# Reading an antibody interface on a GNAT acetyltransferase

Target, a GNAT family acetyltransferase from Actinomycetes: MIHRVSAAEPRLLTLAVRRFGGGGTGAAAFTATPGTIAFVAADGDDVQGWCWGYLLPRPDGTSMLYLHNLEVAPQHRRRGVGRGLLSAFLQAGVRAGARTMFLITGEHNTAARRLYESMGAGLATQGPTVNYWFVLPATE

Starting antibody Fv: VH: QVQLKESGPGLVAPSQSLSITCTVSGFSVSSYNLHWVRQPPGKGLEWLGVIYNTGGTDYNSALMSRLSINRDNSKSQVFLKLNSLQTDDTAIYYCARMDMAGFLPLKYWGQGTLVTVSA VL: DIQMTQSPASLSASVGETVTITCRASENVYDLLAWYQHKQGKSPQLLVYNADTLAEGVPSRFSGSGSGTQFSLKINSLQPEDFGSYYCQHSVSEPYTFGGGTKLEIK

The predicted pose of the binder on its target:
Amino acid sequence: MIHRVSAAEPRLLTLAVRRFGGGGTGAAAFTATPGTIAFVAADGDDVQGWCWGYLLPRPDGTSMLYLHNLEVAPQHRRRGVGRGLLSAFLQAGVRAGARTMFLITGEHNTAARRLYESMGAGLATQGPTVNYWFVLPATE
Amino acid sequence: QVQLKESGPGLVAPSQSLSITCTVSGFSVSSYNLHWVRQPPGKGLEWLGVIYNTGGTDYNSALMSRLSINRDNSKSQVFLKLNSLQTDDTAIYYCARMDMAGFLPLKYWGQGTLVTVSA
Amino acid sequence: DIQMTQSPASLSASVGETVTITCRASENVYDLLAWYQHKQGKSPQLLVYNADTLAEGVPSRFSGSGSGTQFSLKINSLQPEDFGSYYCQHSVSEPYTFGGGTKLEIK
Repeated sequence: MIHRVSAAEPRLLTLAVRRFGGGGTGAAAFTATPGTIAFVAADGDDVQGWCWGYLLPRPDGTSMLYLHNLEVAPQHRRRGVGRGLLSAFLQAGVRAGARTMFLITGEHNTAARRLYESMGAGLATQGPTVNYWFVLPATE
Repeated sequence: QVQLKESGPGLVAPSQSLSITCTVSGFSVSSYNLHWVRQPPGKGLEWLGVIYNTGGTDYNSALMSRLSINRDNSKSQVFLKLNSLQTDDTAIYYCARMDMAGFLPLKYWGQGTLVTVSA
Repeated sequence: DIQMTQSPASLSASVGETVTITCRASENVYDLLAWYQHKQGKSPQLLVYNADTLAEGVPSRFSGSGSGTQFSLKINSLQPEDFGSYYCQHSVSEPYTFGGGTKLEIK
């Protein structure tokens, strides 16, 4: 079953962070932050997969959706969990007024690319892009 | 404007091969997934397969030994080939494109082309 | 493969009535379920996608509901143009099978 995680009930997101993110206590704060969206696929406490990301307001008054992460546990792959998560995430974005979504995945991640393409995703129309990262200093 | 049109042989003998062409306009075949669906007389719709925007394919497992889907991007065409025809392959054959906003639902359909497999 | 079972196989109703068509999946399809109308001699027409979202241009007398394995298409205040066949389709995994169809006949 696909569950939307909210600030009122972040428990499944906490379980998902433990299974996919190596632990941590940030689930409640994440769900309380405006613009965050998270879904967990679970049967009871058996977390099968998760996805999370953001609704991004733009200065022109429009919004777009960003999928930061989508993961499915190996034993649950190829049973529709990834599609279910992605569909729920996209629907939440549409209901919130987003008209586009972007995501980034590894060029050679064939399984992820097949999932996104099978649901109708296309590559950026401006052509190939690269991703740069800055490492920012820690606060004291 | 999105348009799709199937053209096929009409009448084909058993054991031969079927080739149907879907000609599209208003979009690039390399930008969207195209599906094939058929309806045998007196029966419901049957999904046959898909060619993805990347050129990859997936097929209905019941037909995958006989079925192939290919495309020619320069001609805006997608081809369905079904080998070793039987009389129960008689059907109206459709090509259809998913709506990106609607995920996988097939929003745009061709008119369909009737293929009769008969001795 | 996921089997889609539609019921009823056929249905007769009068103009102005409300009808409900059901679709059951053999496995969880989440909300990845679409409904199509198919009239004789025409191409199929998308009515509903993601179980409950009306396609653009579809009259509001149509509505979809359900999730998981149980789904319904409801047609309120049936009109003469609503007769024809109706199909559900899942999009969880290949093959993206259709239900067997429901033929709606106007009394």

The site includes target helix residues from V81 to V94 and R114 to M119, neighbouring loops, and I2 on a strand. Binder residues are marked heavy or light and numbered sequentially along each chain. All structures and binding effects here are computed, not measured. Each mutant is compared with the baseline, the best design so far.

## 1. Light Y30V

Tighter or looser binding after light Y30V?

Prediction: Much looser. The CDR-L1 tyrosine lies against target I2, G80 and G84, and with valine the model finds no reliable binding mode. Glycines leave an exposed surface that a broad ring can cover and valine probably cannot.

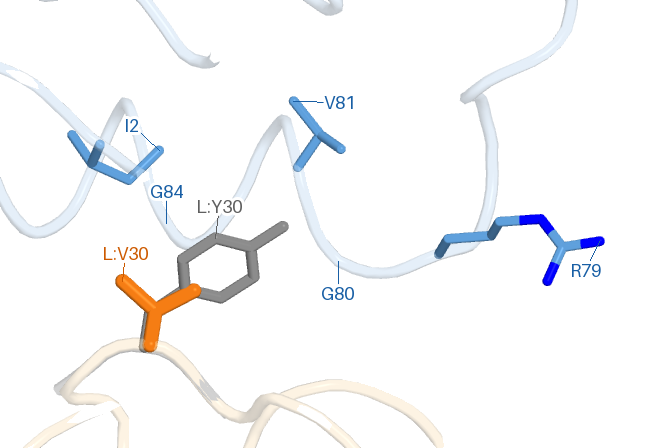
Light Y30V, laid onto the earlier pose near target I2, G80 and G84, with the old side chain gray, the new orange and target residues blue. Throughout, dashed lines are the polar contacts of just the one model drawn; the discussion ignores those that don't recur across predictions.

## 2. Heavy N33Q

Would I regret ordering heavy N33Q?

Prediction: Probably; binding gets worse. In CDR-H1, N33 hydrogen-bonds to the backbone of target E117 and S118. Glutamine leaves the pose uncertain, perhaps because its extra carbon pushes the same amide out of position.

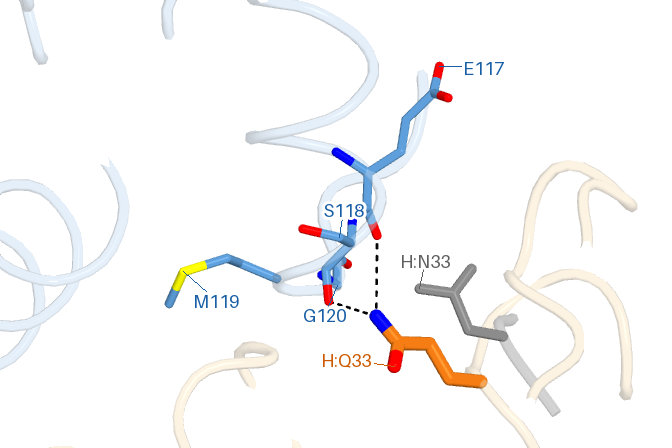
Heavy N33Q beside target E117 and S118.

## 3. Heavy N53E

What's the verdict on heavy N53E?

Prediction: Unfavourable, with much weaker binding. This CDR-H2 asparagine hydrogen-bonds to the backbone of target A121. The mutant has no dependable pose; glutamate may be too long, or its charge unwelcome near target E117.

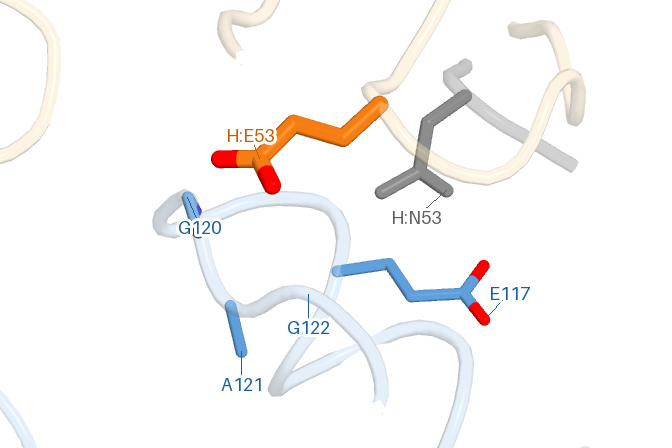
Heavy N53E with target E117 and A121.

## 4. Heavy L104M and light Y30R

Would heavy L104M with light Y30R be a step backward?

Prediction: Yes, binding worsens sharply. Heavy L104 in CDR-H3 has no consistent target contact, whereas light Y30 covers target I2, G80 and G84. The complex becomes uncertain. Mutant 1 makes the lost ring the likelier cause, though the changes are not separated.

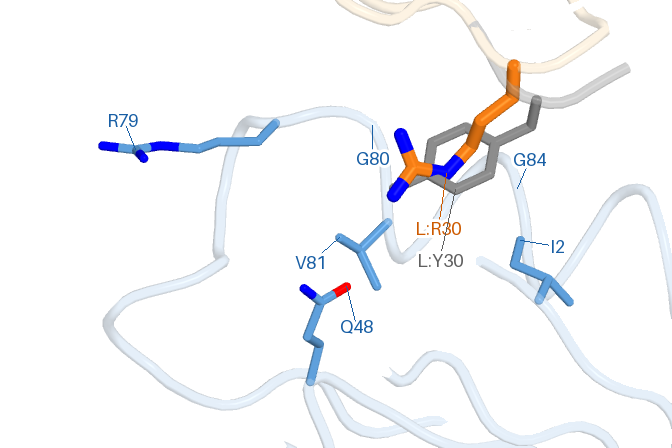
Light Y30R near target I2, G80 and G84.

## 5. Heavy K107A

Does heavy K107A hurt or help binding?

Prediction: It helps. Neither lysine nor alanine at this CDR-H3 position steadily touches the target. Elsewhere, heavy Y52 gains contact with target E117, while heavy F103 leaves target M119. The benefit may be indirect, through the loop's shape or charge. K107A joins the baseline.

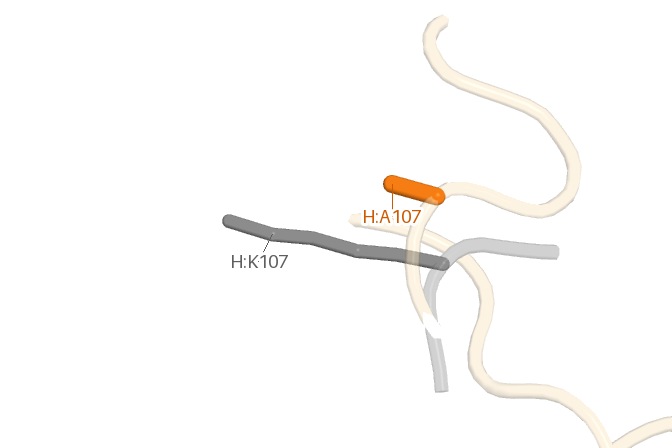
Heavy K107A, with no target residue close enough to draw.

## 6. Heavy Y52F and A101S

Tighter or looser after heavy Y52F with A101S?

Prediction: Tighter. In CDR-H2, phenylalanine rests against target E117 and S118 as tyrosine did, so the hydroxyl appears dispensable. In CDR-H3, serine gives up alanine's faint contact with target L90 and M119.

Heavy M100 now meets target G120 and heavy L104 meets target M119, while heavy G102 loses its backbone hydrogen bond to M119. Both changes carry forward, and neither can take the credit alone.

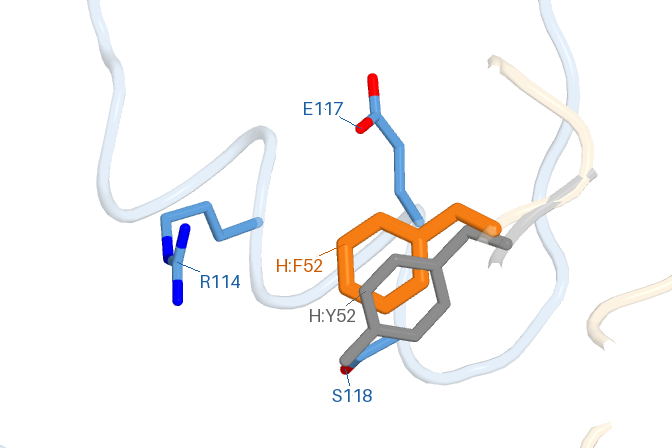
Heavy Y52F beside target E117 and S118.

## 7. Light V92A

Is light V92A an order I'd regret?

Prediction: No, it improves binding. This CDR-L3 position loses contact with target G80 but keeps its hydrogen bond to target R83, which uses the binder's backbone. The contacts don't explain the gain, though a smaller side chain may ease crowding. V92A is kept.

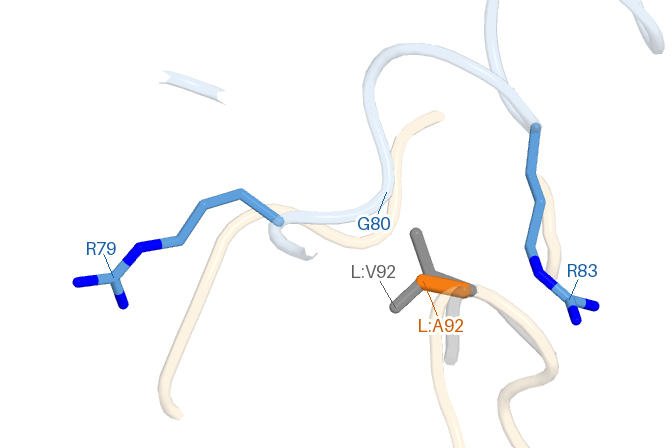
Light V92A near target G80 and R83.

## 8. Heavy F103D and light D31Y

What's the verdict on heavy F103D with light D31Y?

Prediction: Strongly unfavourable for binding. Heavy F103 in CDR-H3 sits against target S87 and L90, and light D31 in CDR-L1 hydrogen-bonds to target S87 and Q91. The mutant cannot be placed reliably. Either a charge beside leucine or a bulky ring in a polar spot could be responsible.

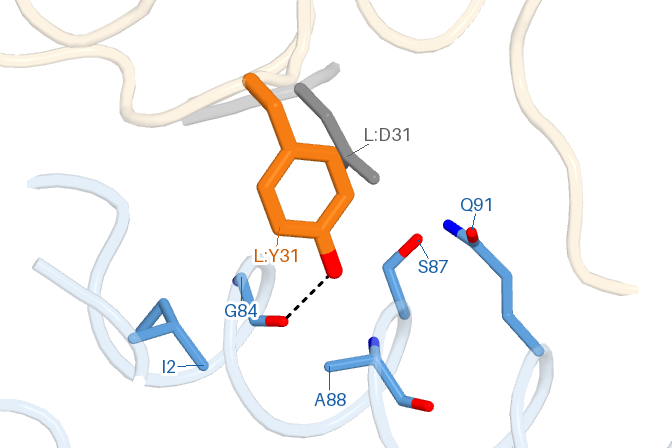
Light D31Y near target S87 and Q91.

## 9. Heavy N53S

Would heavy N53S set the binder back?

Prediction: No, binding more or less stands still. Serine loses the hydrogen bond to target A121's backbone and only grazes A121 and G122. That bond seems expendable, suggesting glutamate's trouble was size or charge. The baseline retains asparagine.

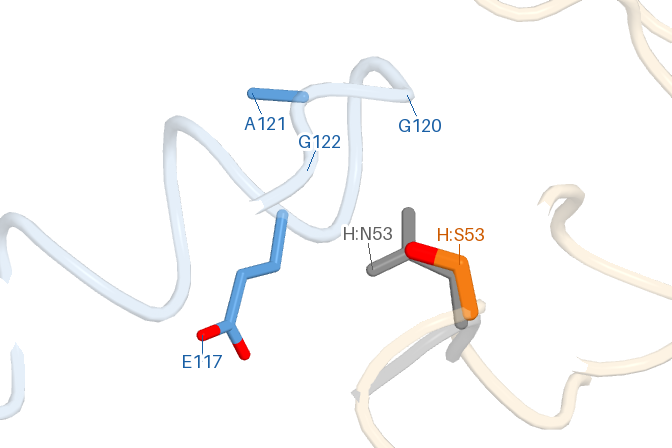
Heavy N53S beside target A121 and G122.

## 10. Heavy N33D and light E27M

Do heavy N33D and light E27M together hurt or help binding?

Prediction: They hurt badly, leaving no trustworthy pose. Aspartate matches heavy N33 in size but cannot donate hydrogen bonds to the backbone of target E117 and S118. Methionine cannot form the salt bridge that light E27, in CDR-L1, makes with target R79. Either loss could matter.

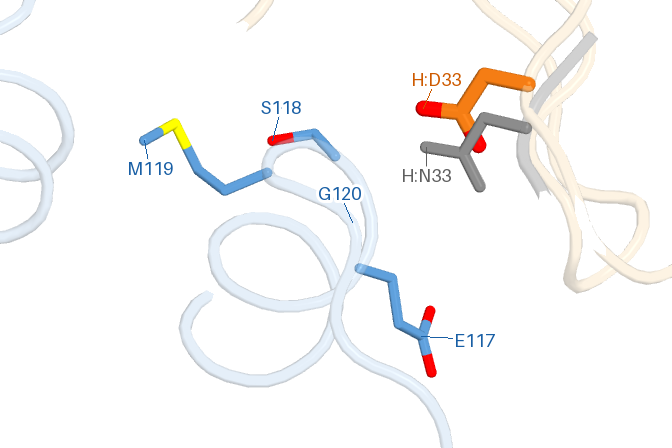
Heavy N33D beside target E117 and S118.

## 11. Light L32V

Tighter or looser with light L32V?

Prediction: Far looser. The CDR-L1 leucine presses against target R83, while valine merely brushes R83, G84 and S87. Arginine offers a hydrocarbon stem as well as a charge, and valine is probably too short to sit snugly against it.

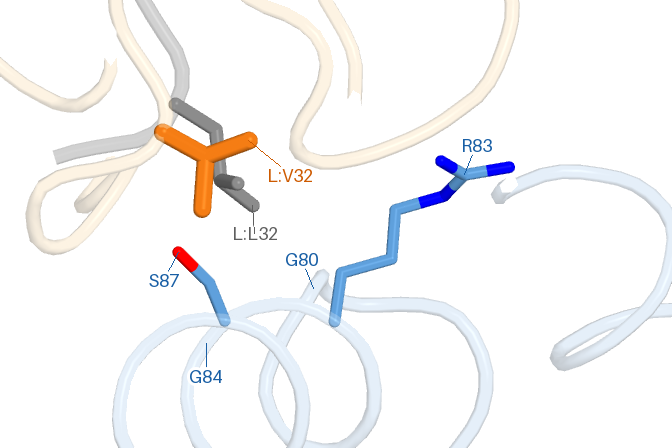
Light L32V with target R83, G84 and S87.

## 12. Light L32S and A92D

Would I regret ordering light L32S with A92D?

Prediction: Very likely; binding gets much worse. Both positions meet target R83, L32 through its side chain and A92 through its backbone, and the mutant's pose is unresolved. Shortening L32 again is a plausible cause, but aspartate may contribute.

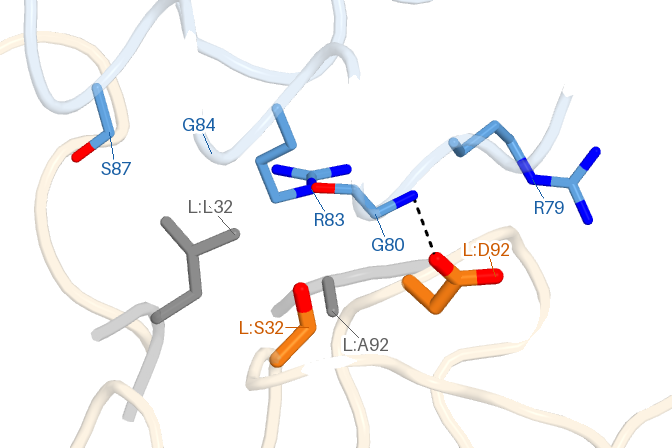
Light L32S and A92D around target R83.

## 13. Light E94D

What's the verdict on light E94D?

Prediction: Neutral, with binding about unchanged. The CDR-L3 glutamate forms a salt bridge with target R83. The shorter aspartate makes no lasting contact, so the direct bridge appears optional. The baseline keeps glutamate.

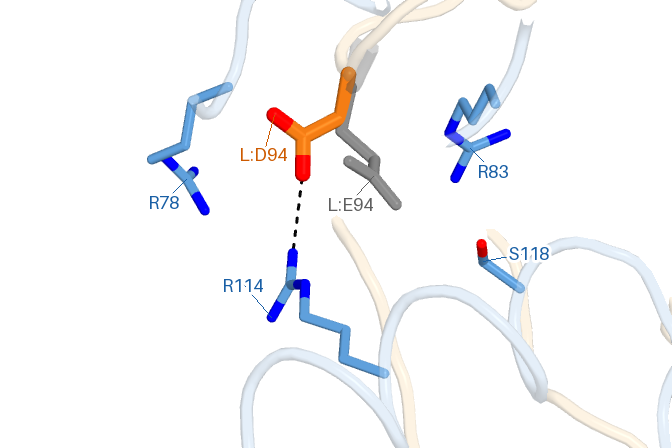
Light E94D with target R78, R83 and R114.

## 14. Heavy N33H

Would heavy N33H be a step backward?

Prediction: Yes, a large one for binding, and no convincing pose emerges. Histidine can donate hydrogen bonds, but its ring probably fits poorly where asparagine meets the backbone of target E117 and S118. As with glutamine, geometry seems to matter.

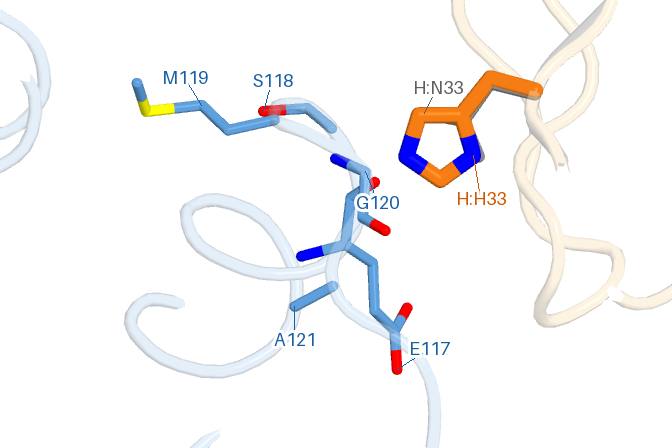
Heavy N33H, laid onto the earlier pose beside target E117 and S118.

## 15. Light E94Q

Does light E94Q hurt or help binding?

Prediction: It hurts. Glutamine loses the salt bridge and holds no steady contact, and light Y96 also loses its hydrogen bond to target R83. Since aspartate is tolerated, negative charge near this arginine may matter more than the bridge itself.

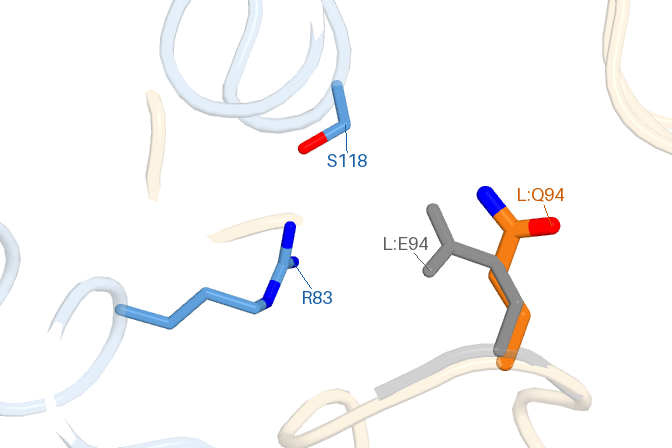
Light E94Q near target R83 and S118.

## 16. Light S93T

Tighter or looser binding after light S93T?

Prediction: Tighter. Serine in CDR-L3 only skims target R78 and R83, whereas threonine settles against target R79. Its added methyl group plausibly supplies packing surface while the hydroxyl is preserved. S93T enters the baseline.

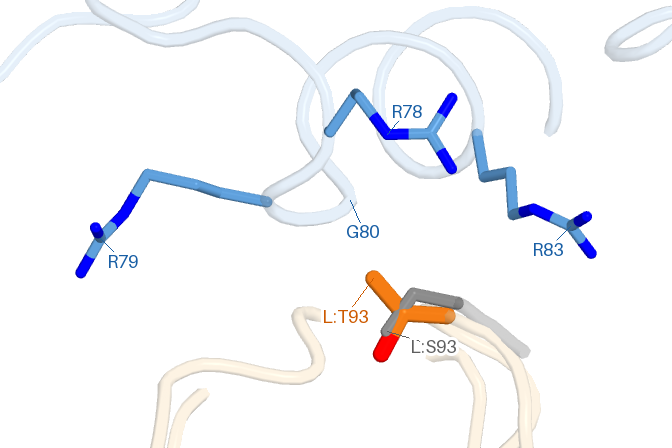
Light S93T with target R78, R79 and R83.

## 17. Light Y30L

Is light Y30L an order I'd regret?

Prediction: Almost certainly; binding falls steeply. Tyrosine spans target I2, G80, V81 and G84, but leucine retains only I2. Light T93 gains target R78, yet light D31 and N50 lose target Q91, and heavy N53 loses its bond to target A121. Hydrophobicity alone seems insufficient: the ring may steady the whole interface.

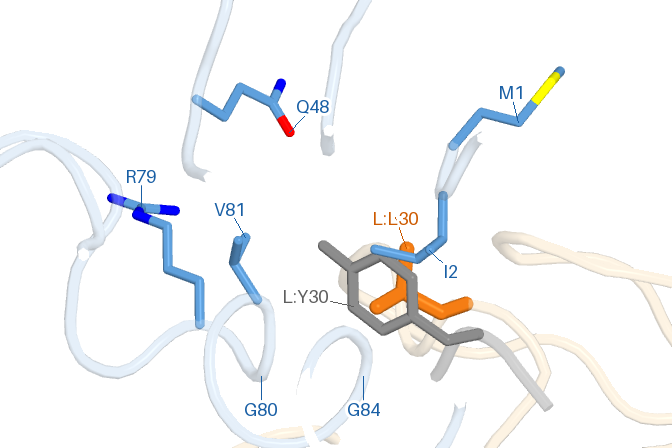
Light Y30L near target I2, G80, V81 and G84.

## The resulting design

The best design overall is mutant 16, carrying heavy Y52F, A101S and K107A with light V92A and S93T. Its predicted binding is far better than the start's, and its modelled interface is moderately confident.

Final sequence: VH: QVQLKESGPGLVAPSQSLSITCTVSGFSVSSYNLHWVRQPPGKGLEWLGVIFNTGGTDYNSALMSRLSINRDNSKSQVFLKLNSLQTDDTAIYYCARMDMSGFLPLAYWGQGTLVTVSA VL: DIQMTQSPASLSASVGETVTITCRASENVYDLLAWYQHKQGKSPQLLVYNADTLAEGVPSRFSGSGSGTQFSLKINSLQPEDFGSYYCQHSATEPYTFGGGTKLEIK

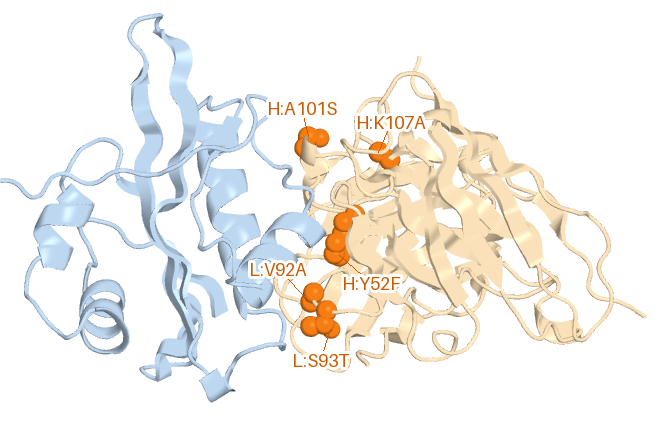
The final complex, with the target pale blue, the binder pale orange and changed side chains as orange spheres.

## What this target wants

The predictions favor a broad aromatic ring at light 30, covering target I2 and the glycine-rich surface at G80 and G84. Around target R83, they favor leucine's reach at light 32 and an acid at light 94, with light Y96 adding a hydrogen bond. Small alanine suits light 92, and threonine at light 93 meets target R79.

On the heavy chain, they favor asparagine at 33 for the backbone of target E117 and S118, a ring at 52, a compact neutral residue at 53 and alanine at 107. Heavy F103 against target L90 and light D31 against target Q91 look worth preserving, although they are only changed together. Heavy D58's salt bridge to target R114 persists untested.

The changes to avoid, by these predictions, are removing the ring at light 30, shortening light 32, neutralizing light 94, enlarging heavy 33 and placing glutamate at heavy 53.